Designing a minibinder against inosine-5'-monophosphate dehydrogenase

The target is inosine-5'-monophosphate dehydrogenase from Nocardioidaceae, possibly a single domain of it.

Target sequence: MRIADILQSKSLRDVVTIRPDAGVRELLATLAEHNIGAVVVSSDGTALEGIVSERDVVRHLHSDGTVINNVVSAIMTAEVRTCSPDDDLDEVMQVMTDGRFRHIPVASDDGAVVGIVSIGDMVKHKIDQLQFERDQLDNYVHQS

Starting binder sequence: SYLAAIRRGVREMERRGLSSERAIVVVLLGKDILDRPEAYSERTQRKALEQIRDALRKAEEANQ

Predicted complex (target, then binder):
Amino acid sequence: MRIADILQSKSLRDVVTIRPDAGVRELLATLAEHNIGAVVVSSDGTALEGIVSERDVVRHLHSDGTVINNVVSAIMTAEVRTCSPDDDLDEVMQVMTDGRFRHIPVASDDGAVVGIVSIGDMVKHKIDQLQFERDQLDNYVHQS
Amino acid sequence: SYLAAIRRGVREMERRGLSSERAIVVVLLGKDILDRPEAYSERTQRKALEQIRDALRKAEEANQ
């Protein structure tokens, strides 16, 4: 099972990105509008420059006092682990669990961002696959 | 103070069942919309309020 399968099963058509010079206001609005926990940071919508999340907002609330006045680049994570659409789902889940990060950008071979997946996306996909396999066994038994 | 008000709002949202991180986003966004509505489009304000209401409803149902 590959990361590409998760991207195809999600209903998102375009990768949600935010510019590094955008304000935290725009970030909060983007997170709320798309009901997501993290956004890819990109100046042009394809080049991966970082990731910014609800967690980053929380982290800087303590140190800044007024996080709303920051720009995305001031609070984002710039050194980001990525995965490939061809990567195995279970291996990526293990990497994310070991590294304790909840979101991972998906990059093509040329480095362009083609998606973002969460631990929740992966768990949902695993549950859906187990349900499909159970239904296939039930159909086989009842056809005989 | 500003931080104290934010933390108080976050604790109330957590008591209603939101995760700590989502609670912070909800409180920050909601307060900023109230203080500076001109910084947000009407569509953004409406969608943000809808998401807040839906999150609270789901959280309260889970606590029952």
């Amino acid at each position: 099972m590959r990361i590409a399968d998760i991207l195809q099963s999600k209903s998102l058509r375009d990768v949600v990105t935010i510019r590094p010079d955008a304000g935290v206001r725009e970030l909060l609005a983007t997170l709320a509008e798309h009901n997501i926990g993290a956004v890819v940071v990109s100046s042009d919508g394809t080049a991966l420059e970082g990731i910014v999340s609800e967690r980053d907002v929380v982290r800087h609330l303590h140190s800044d006092g007024t996080v709303i006045n920051n720009v995305v680049s001031a609070i984002m994570t710039a050194e980001v682990r990525t995965c490939s659409p061809d990567d195995d789902l279970d291996e990526v889940m293990q990497v994310m669990t070991d590294g304790r990060f909840r979101h991972i950008p998906v990059a093509s071979d040329d480095g362009a961002v083609v998606g973002i997946v969460s631990i929740g996306d992966m768990v949902k996909h695993k549950i859906d696959q187990l349900q499909f396999e159970r239904d296939q066994l039930d159909n086989y038994v009842h056809q005989s | 103070s500003y931080l104290a008000a934010i933390r108080r709002g976050v604790r109330e949202m957590e008591r209603r069942g939101l995760s700590s991180e989502r609670a912070i986003v909800v409180v920050l966004l909601g307060k900023d919309i109230l203080d500076r509505p001109e910084a947000y489009s009407e569509r953004t304000q409406r969608k943000a309020l809808e998401q807040i209401r839906d999150a609270l409803r789901k959280a309260e149902e889970a606590n029952q």

Every structure and outcome here is computed rather than measured, with each effect judged at the interface of a predicted complex.

Step 1. The substitution is Glu21 to Asp, in the binder's second helix. Glu21 rests against the target's Arg55 and Val58 and forms a salt bridge with its Arg102, but also lies near the like charge of target Glu54. Consider the shorter acid, which is predicted to leave binding about the same. Asp21 keeps the Val58 contact and the salt bridge and avoids Glu54, but it gives up Arg55, and binder Tyr2 parts from target Gly65. These changes may cancel out, and the starting design is retained.

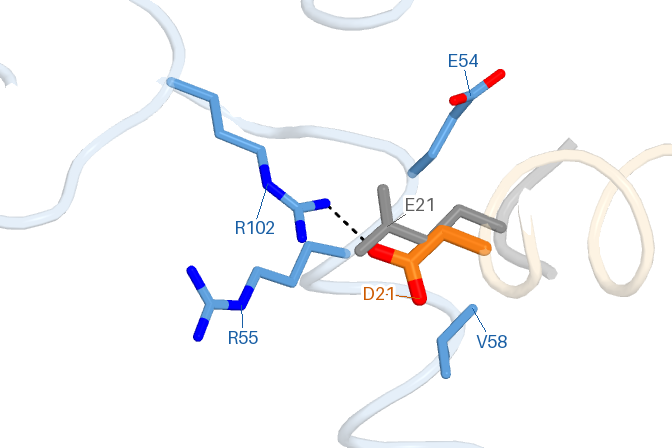
Glu21 to Asp, with the old side chain in gray, the new one in orange, and target Glu54, Arg55, Val58 and Arg102 in blue. Here and below, any dashes link polar atoms that lie close in one sampled model; the discussion ignores those that don't recur across predictions.

Step 2. Arg22 to Tyr and Leu28 to Trp are made together in the second helix. Arg22 forms a salt bridge with target Glu54 and a hydrogen bond with target Asn35, while binder Leu28 just grazes the target's Leu28, Val57, Leu61 and Val67. The double substitution compromises predicted affinity and is dropped. The variant cannot be placed reliably on the target. The lost charge pair or the bulk of tryptophan could be responsible.

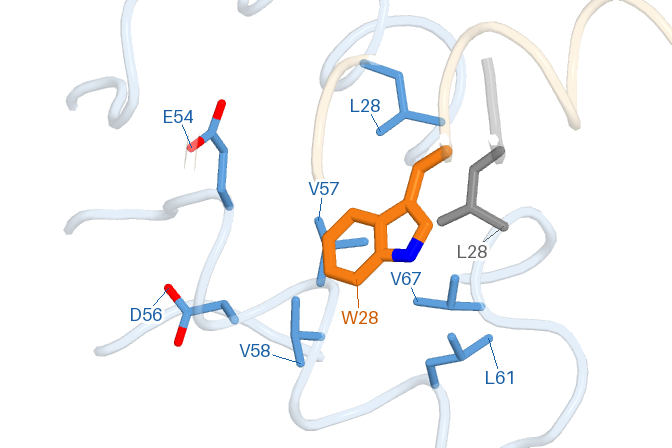
Binder Leu28 to Trp, overlaid on the earlier pose, with target residues including Leu28, Val57, Leu61 and Val67.

Step 3. Arg16 to Ala is combined with Glu21 to Asp. Arg16, in the binder's first helix, has no lasting contact with the target, and Glu21 sits among the target's Glu54, Arg55, Val58 and Arg102. It seems from the prediction that this variant binds far more strongly than the starting design, so both substitutions are carried forward. Asp21 now forms salt bridges with both Arg55 and Arg102. Binder Val25 shifts from target Leu28 to Val57, binder Leu28 settles against target Leu28, and binder Asp32 packs less closely on target Arg25 while keeping their salt bridge. Since Asp21 alone makes little difference, Ala16 matters, at least in this pairing. It makes no steady contact itself, so it may act by changing how the helices sit.

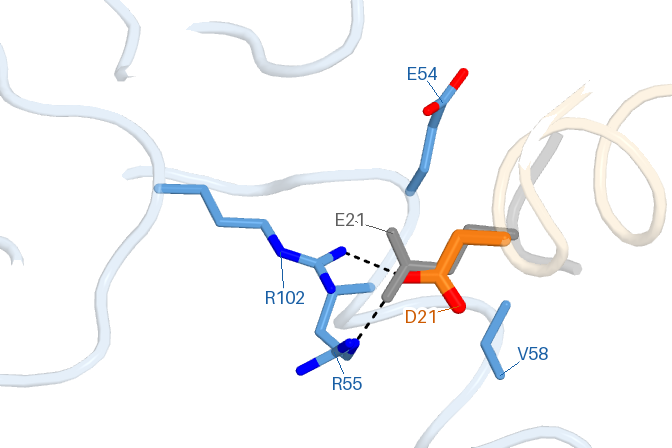
Glu21 to Asp, with target Glu54, Arg55, Val58 and Arg102.

Step 4. Asp21 to Trp replaces the acid that pairs with the target's Arg55 and Arg102 and touches its Val58. The Trp21 variant loses a great deal of predicted affinity and is set aside. No dependable binding arrangement emerges. A large, uncharged ring cannot form the salt bridges and probably fits poorly among these charged side chains.

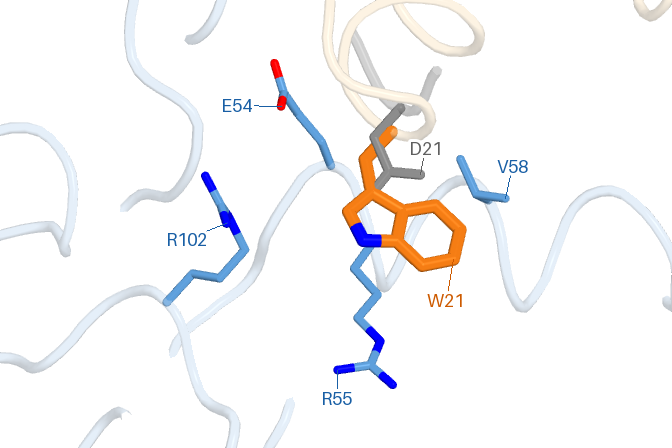
Asp21 to Trp, beside target Glu54, Arg55, Val58 and Arg102.

Step 5. Arg36 to Glu and Tyr40 to Gln alter the loop between the binder's second and third helices. Arg36 lies near the like charge of target Arg25, and Tyr40 leans on that same arginine. Relative to the best design so far, the pair is expected to bind far worse, and it is discarded. The modelled placement is too uncertain to show new contacts. An acid near Arg25 looks favorable on paper, so the loss of the tyrosine ring or a change in loop shape may dominate, but neither substitution is tested alone.

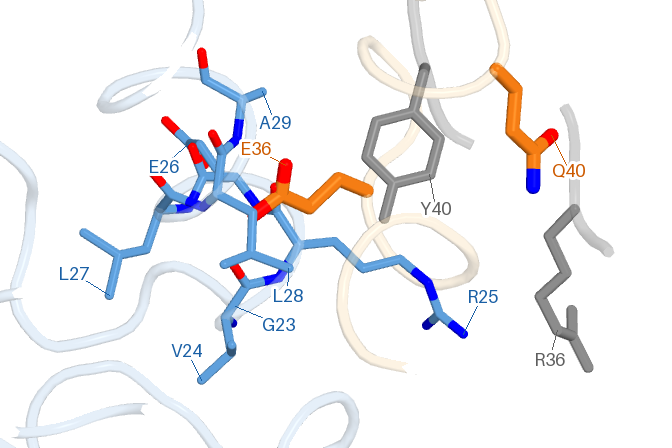
Arg36 to Glu and Tyr40 to Gln, overlaid on the earlier pose, with the target stretch from Gly23 to Ala29.

Step 6. Asp21 to Lys and Asp32 to Gly change acids at opposite ends of the second helix. Asp21 pairs with target Arg55 and Arg102, while Asp32 pairs with target Arg25 and touches target Ile68. The prediction for this binder is that the changes make it bind far worse, and neither is kept. Its position on the target is unresolved. Lysine plausibly repels the arginines, while glycine removes a salt bridge and may loosen the helix.

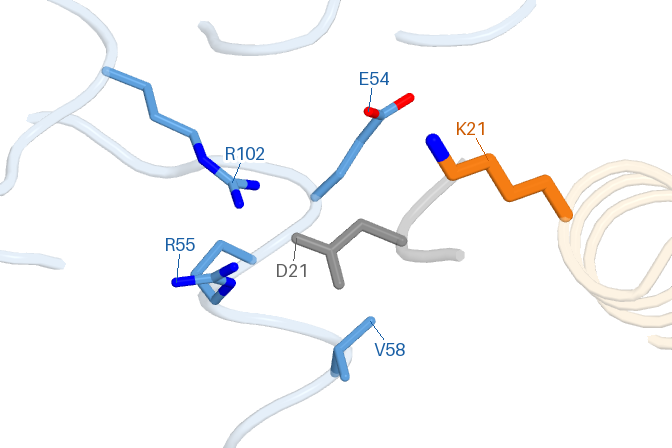
Asp21 to Lys, superimposed on the earlier pose, with target Glu54, Arg55, Val58 and Arg102.

Step 7. Leu29 to Phe changes a second-helix residue that lies against target Leu28. Consider this larger hydrophobic side chain, which is predicted to weaken binding sharply. The variant finds no convincing position on the target, and Leu29 stays. Both residues are nonpolar, so shape is the likely problem: a rigid, flat ring may not fit where a branched leucine does.

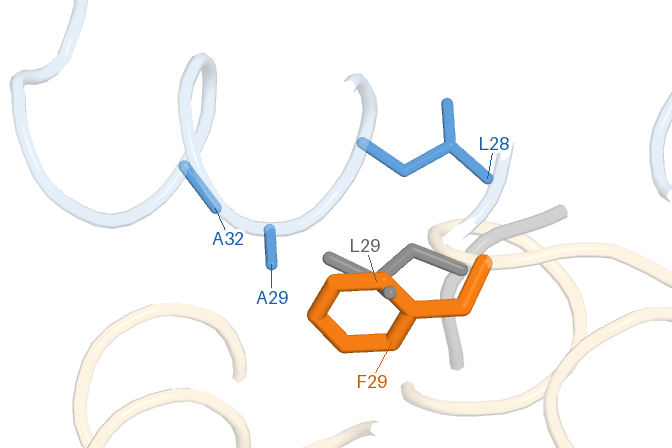
Binder Leu29 to Phe, overlaid on the earlier pose, with target Leu28, Ala29 and Ala32.

Step 8. Asp32 to Tyr is made alone, at the residue that forms a salt bridge with target Arg25 and contacts target Ile68. The substitution severely compromises computed affinity and is rejected. No new contacts can be assigned with confidence. The result suggests that this site prefers a small acid, although lost charge and added bulk cannot be told apart.

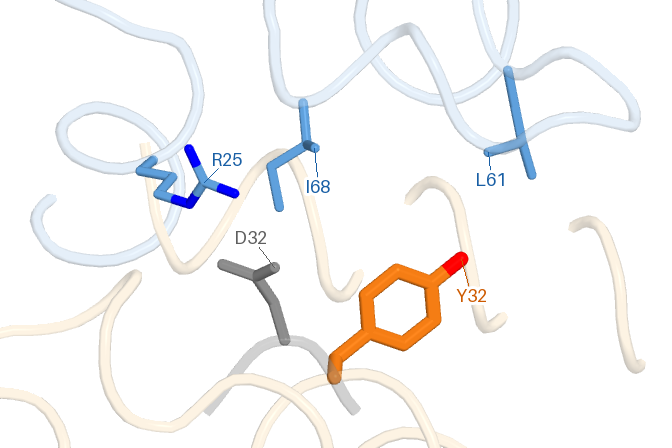
Asp32 to Tyr, superimposed on the earlier pose, with target Arg25, Leu61 and Ile68.

Step 9. Arg22 to Lys comes with Arg43 to Tyr, in the third helix. Arg22 engages target Glu54 and Asn35, and Arg43 forms a salt bridge with target Glu33. In the model, this variant seems to bind about as strongly as the best design so far, which stays in place. Lys22 preserves the salt bridge to Glu54 without the hydrogen bond to Asn35, and Tyr43 rests against Glu33 without pairing charges. Positive charge may therefore be what counts at position 22, while the salt bridge from position 43 appears replaceable.

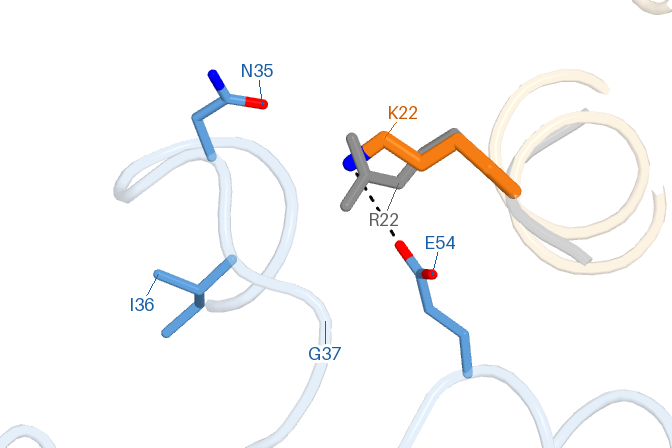
Arg22 to Lys, with target Asn35, Ile36, Gly37 and Glu54.

Step 10. Met13 to Tyr changes a first-helix residue that makes no persistent contact with the target. The Tyr13 variant loses much of its predicted affinity, so methionine is retained. The complex is not reliably modelled, and interface contacts do not explain the loss. One possibility is that tyrosine disturbs the packing between the binder's own helices.

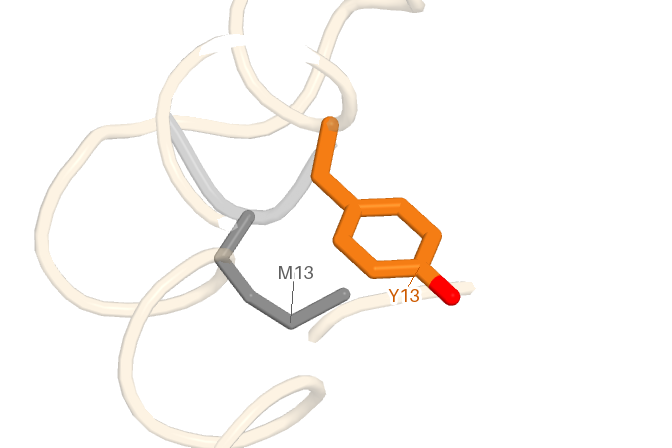
Met13 to Tyr, overlaid on the earlier pose, with no target residue near enough to draw.

Step 11. Asp21 to Lys and Arg22 to Asn change neighboring binder residues. Asp21 pairs with target Arg55 and Arg102, and Arg22 engages target Glu54 and Asn35. Relative to the best design so far, the variant is predicted to bind far worse and is not adopted. Its binding geometry is uncertain, but reversing one charge and removing the next probably spoils the match to this patch. As in step 6, lysine arrives with a second substitution and cannot take the blame alone.

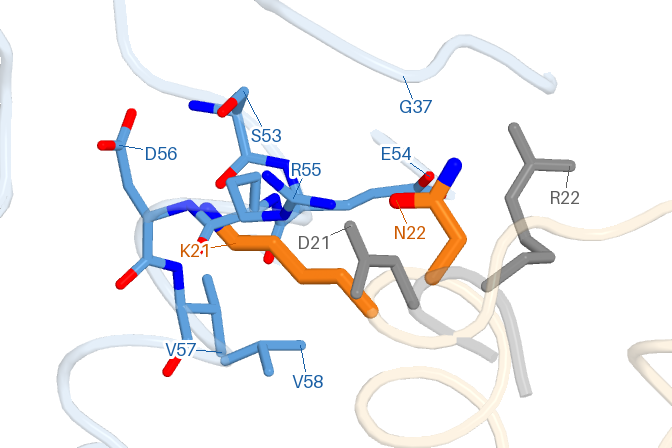
Asp21 to Lys and Arg22 to Asn, overlaid on the earlier pose, with target Gly37 and Ser53 through Val58.

Step 12. Leu28 to Phe and Asp32 to Pro both fall in the second helix. Binder Leu28 touches target Leu28, and Asp32 contacts target Arg25 and Ile68. For this binder, the computed verdict is far weaker binding, and both substitutions are dropped. There is no trustworthy placement to inspect. Proline removes the salt bridge and tends to break helices, and phenylalanine may crowd the hydrophobic patch.

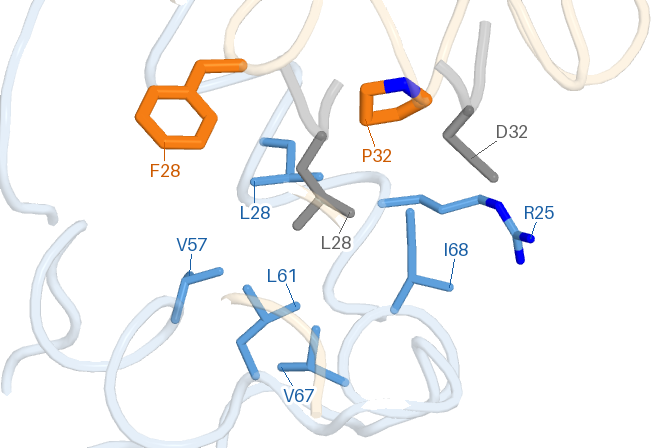
Binder Leu28 to Phe and Asp32 to Pro, superimposed on the earlier pose, with target Arg25, Leu28, Val57, Leu61, Val67 and Ile68.

Step 13. Ala48 to Ser changes a third-helix position with no stable target contact. Consider the added hydroxyl, which is predicted to improve binding, so Ser48 joins the best design so far. Serine makes no steady contact either, and the hydrogen bond from binder Arg22 to target Asn35 disappears. The contacts do not account for the gain.

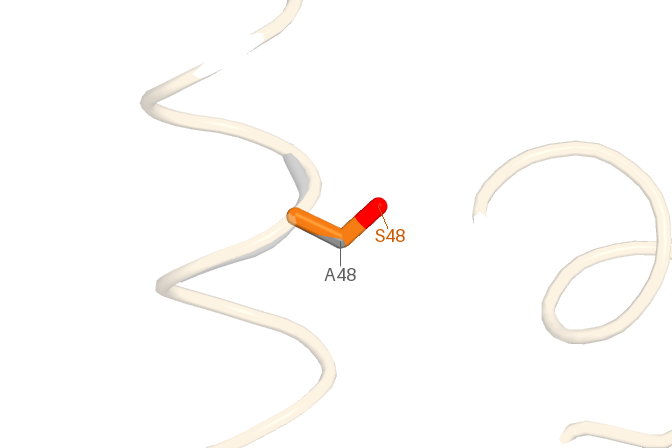
Ala48 to Ser, with no target residue close enough to show.

Step 14. Ala5 to Glu places an acid in the first helix, where the alanine has no regular partner on the target. The substitution leaves predicted affinity about where it is and is not carried forward. Glu5 also finds no lasting partner, which probably explains why the charge is tolerated.

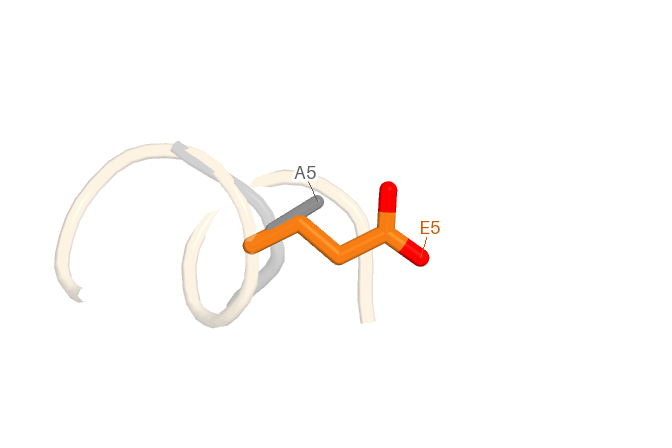
Ala5 to Glu, with no target residue within drawing range.

Step 15. Asp21 to Ser is paired with Thr44 to Ile. In the best design so far, Asp21 touches target Arg55 and Val58 and forms a salt bridge with Arg55. Thr44, in the third helix, rests on target Ala29 and hydrogen bonds to target Glu33. The modelled variant seems to bind less strongly, and it is set aside. Ser21 only brushes the target, while Ile44 touches Ala29 and Glu33 but has no hydroxyl to offer. Losing the hydrogen bond, perhaps together with the salt bridge, is a plausible cause.

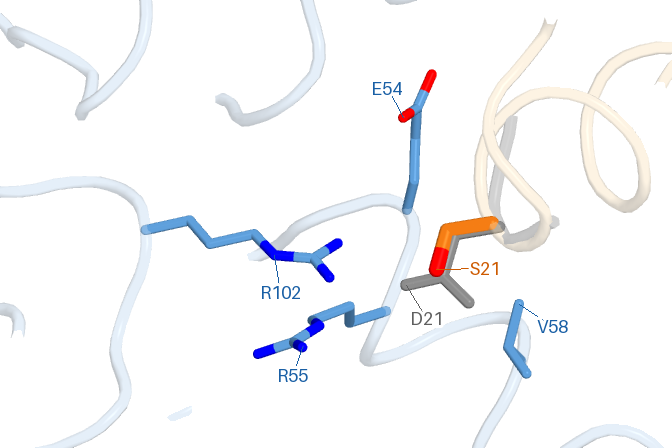
Asp21 to Ser, with target Glu54, Arg55, Val58 and Arg102.

Step 16. Asp21 to Ser is paired with Gln51 to Asn. Asp21 again starts against target Arg55 and Val58, and Gln51, in the third helix, scarcely reaches target Ala32. This variant gains predicted affinity, and both substitutions are kept. Ser21 lies against target Glu54, and Asn51 forms a hydrogen bond with the backbone of Ala32. The shorter amide may be better placed for that bond, and a neutral serine can approach Glu54 without repulsion. Ser21 is common to this step and the previous one, so the difference points to gaining Asn51, keeping Thr44, or both. The effect of serine alone is unknown.

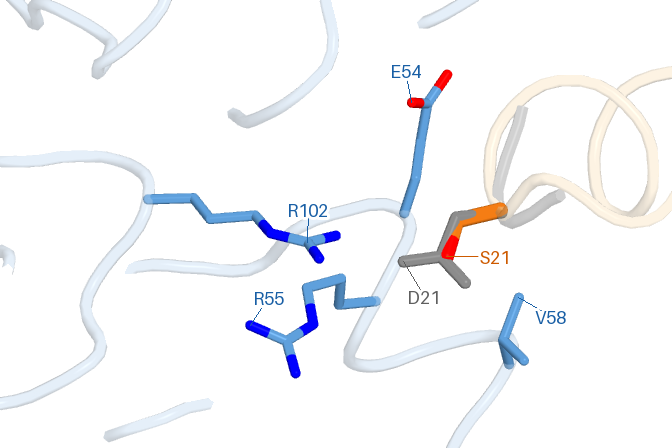
Asp21 to Ser, beside target Glu54, Arg55, Val58 and Arg102.

The design from step 16 is the best overall. It carries Arg16 to Ala, Glu21 to Ser (by way of Asp), Ala48 to Ser and Gln51 to Asn. It is predicted to bind far better than the starting design, and its interface is modelled with confidence.

Final binder sequence: SYLAAIRRGVREMERAGLSSSRAIVVVLLGKDILDRPEAYSERTQRKSLENIRDALRKAEEANQ

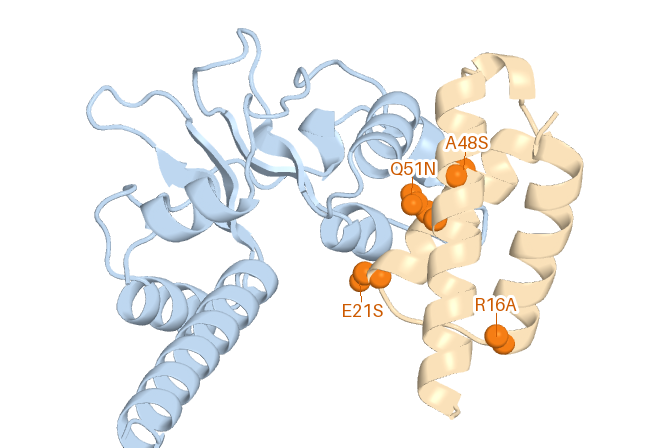
The whole final complex, with the target in pale blue, the binder in pale orange, and side chains that differ from the start as orange spheres.

The predictions favor a binder whose second helix lays aliphatic side chains on the target's hydrophobic patch. Binder Ile24, Val25, Leu28 and Leu29 together cover the target's Leu28, Val57, Val58 and Leu61. Matching charges flank them: a positive residue at position 22 for target Glu54, and aspartate at 32 for target Arg25, which binder Tyr40 also touches. Position 21 does best with a small polar residue, Asp or Ser, given suitable changes elsewhere. On the third helix, the favored design offers hydrogen bonds from Thr44 to target Glu33 and from Asn51 to the backbone of target Ala32.

The predictions argue against Trp21, Phe29, Tyr32 and Tyr13 in the binder, each of which is costly alone. With less certainty, because they are tested only in pairs, they also disfavor lysine at 21, a neutral residue at 22, aromatic rings at 28, glycine or proline at 32, Glu36 with Gln40, and isoleucine at 44. They favor Ala16 and Ser48 even though neither has a steady target contact, so positions outside the interface deserve attention too.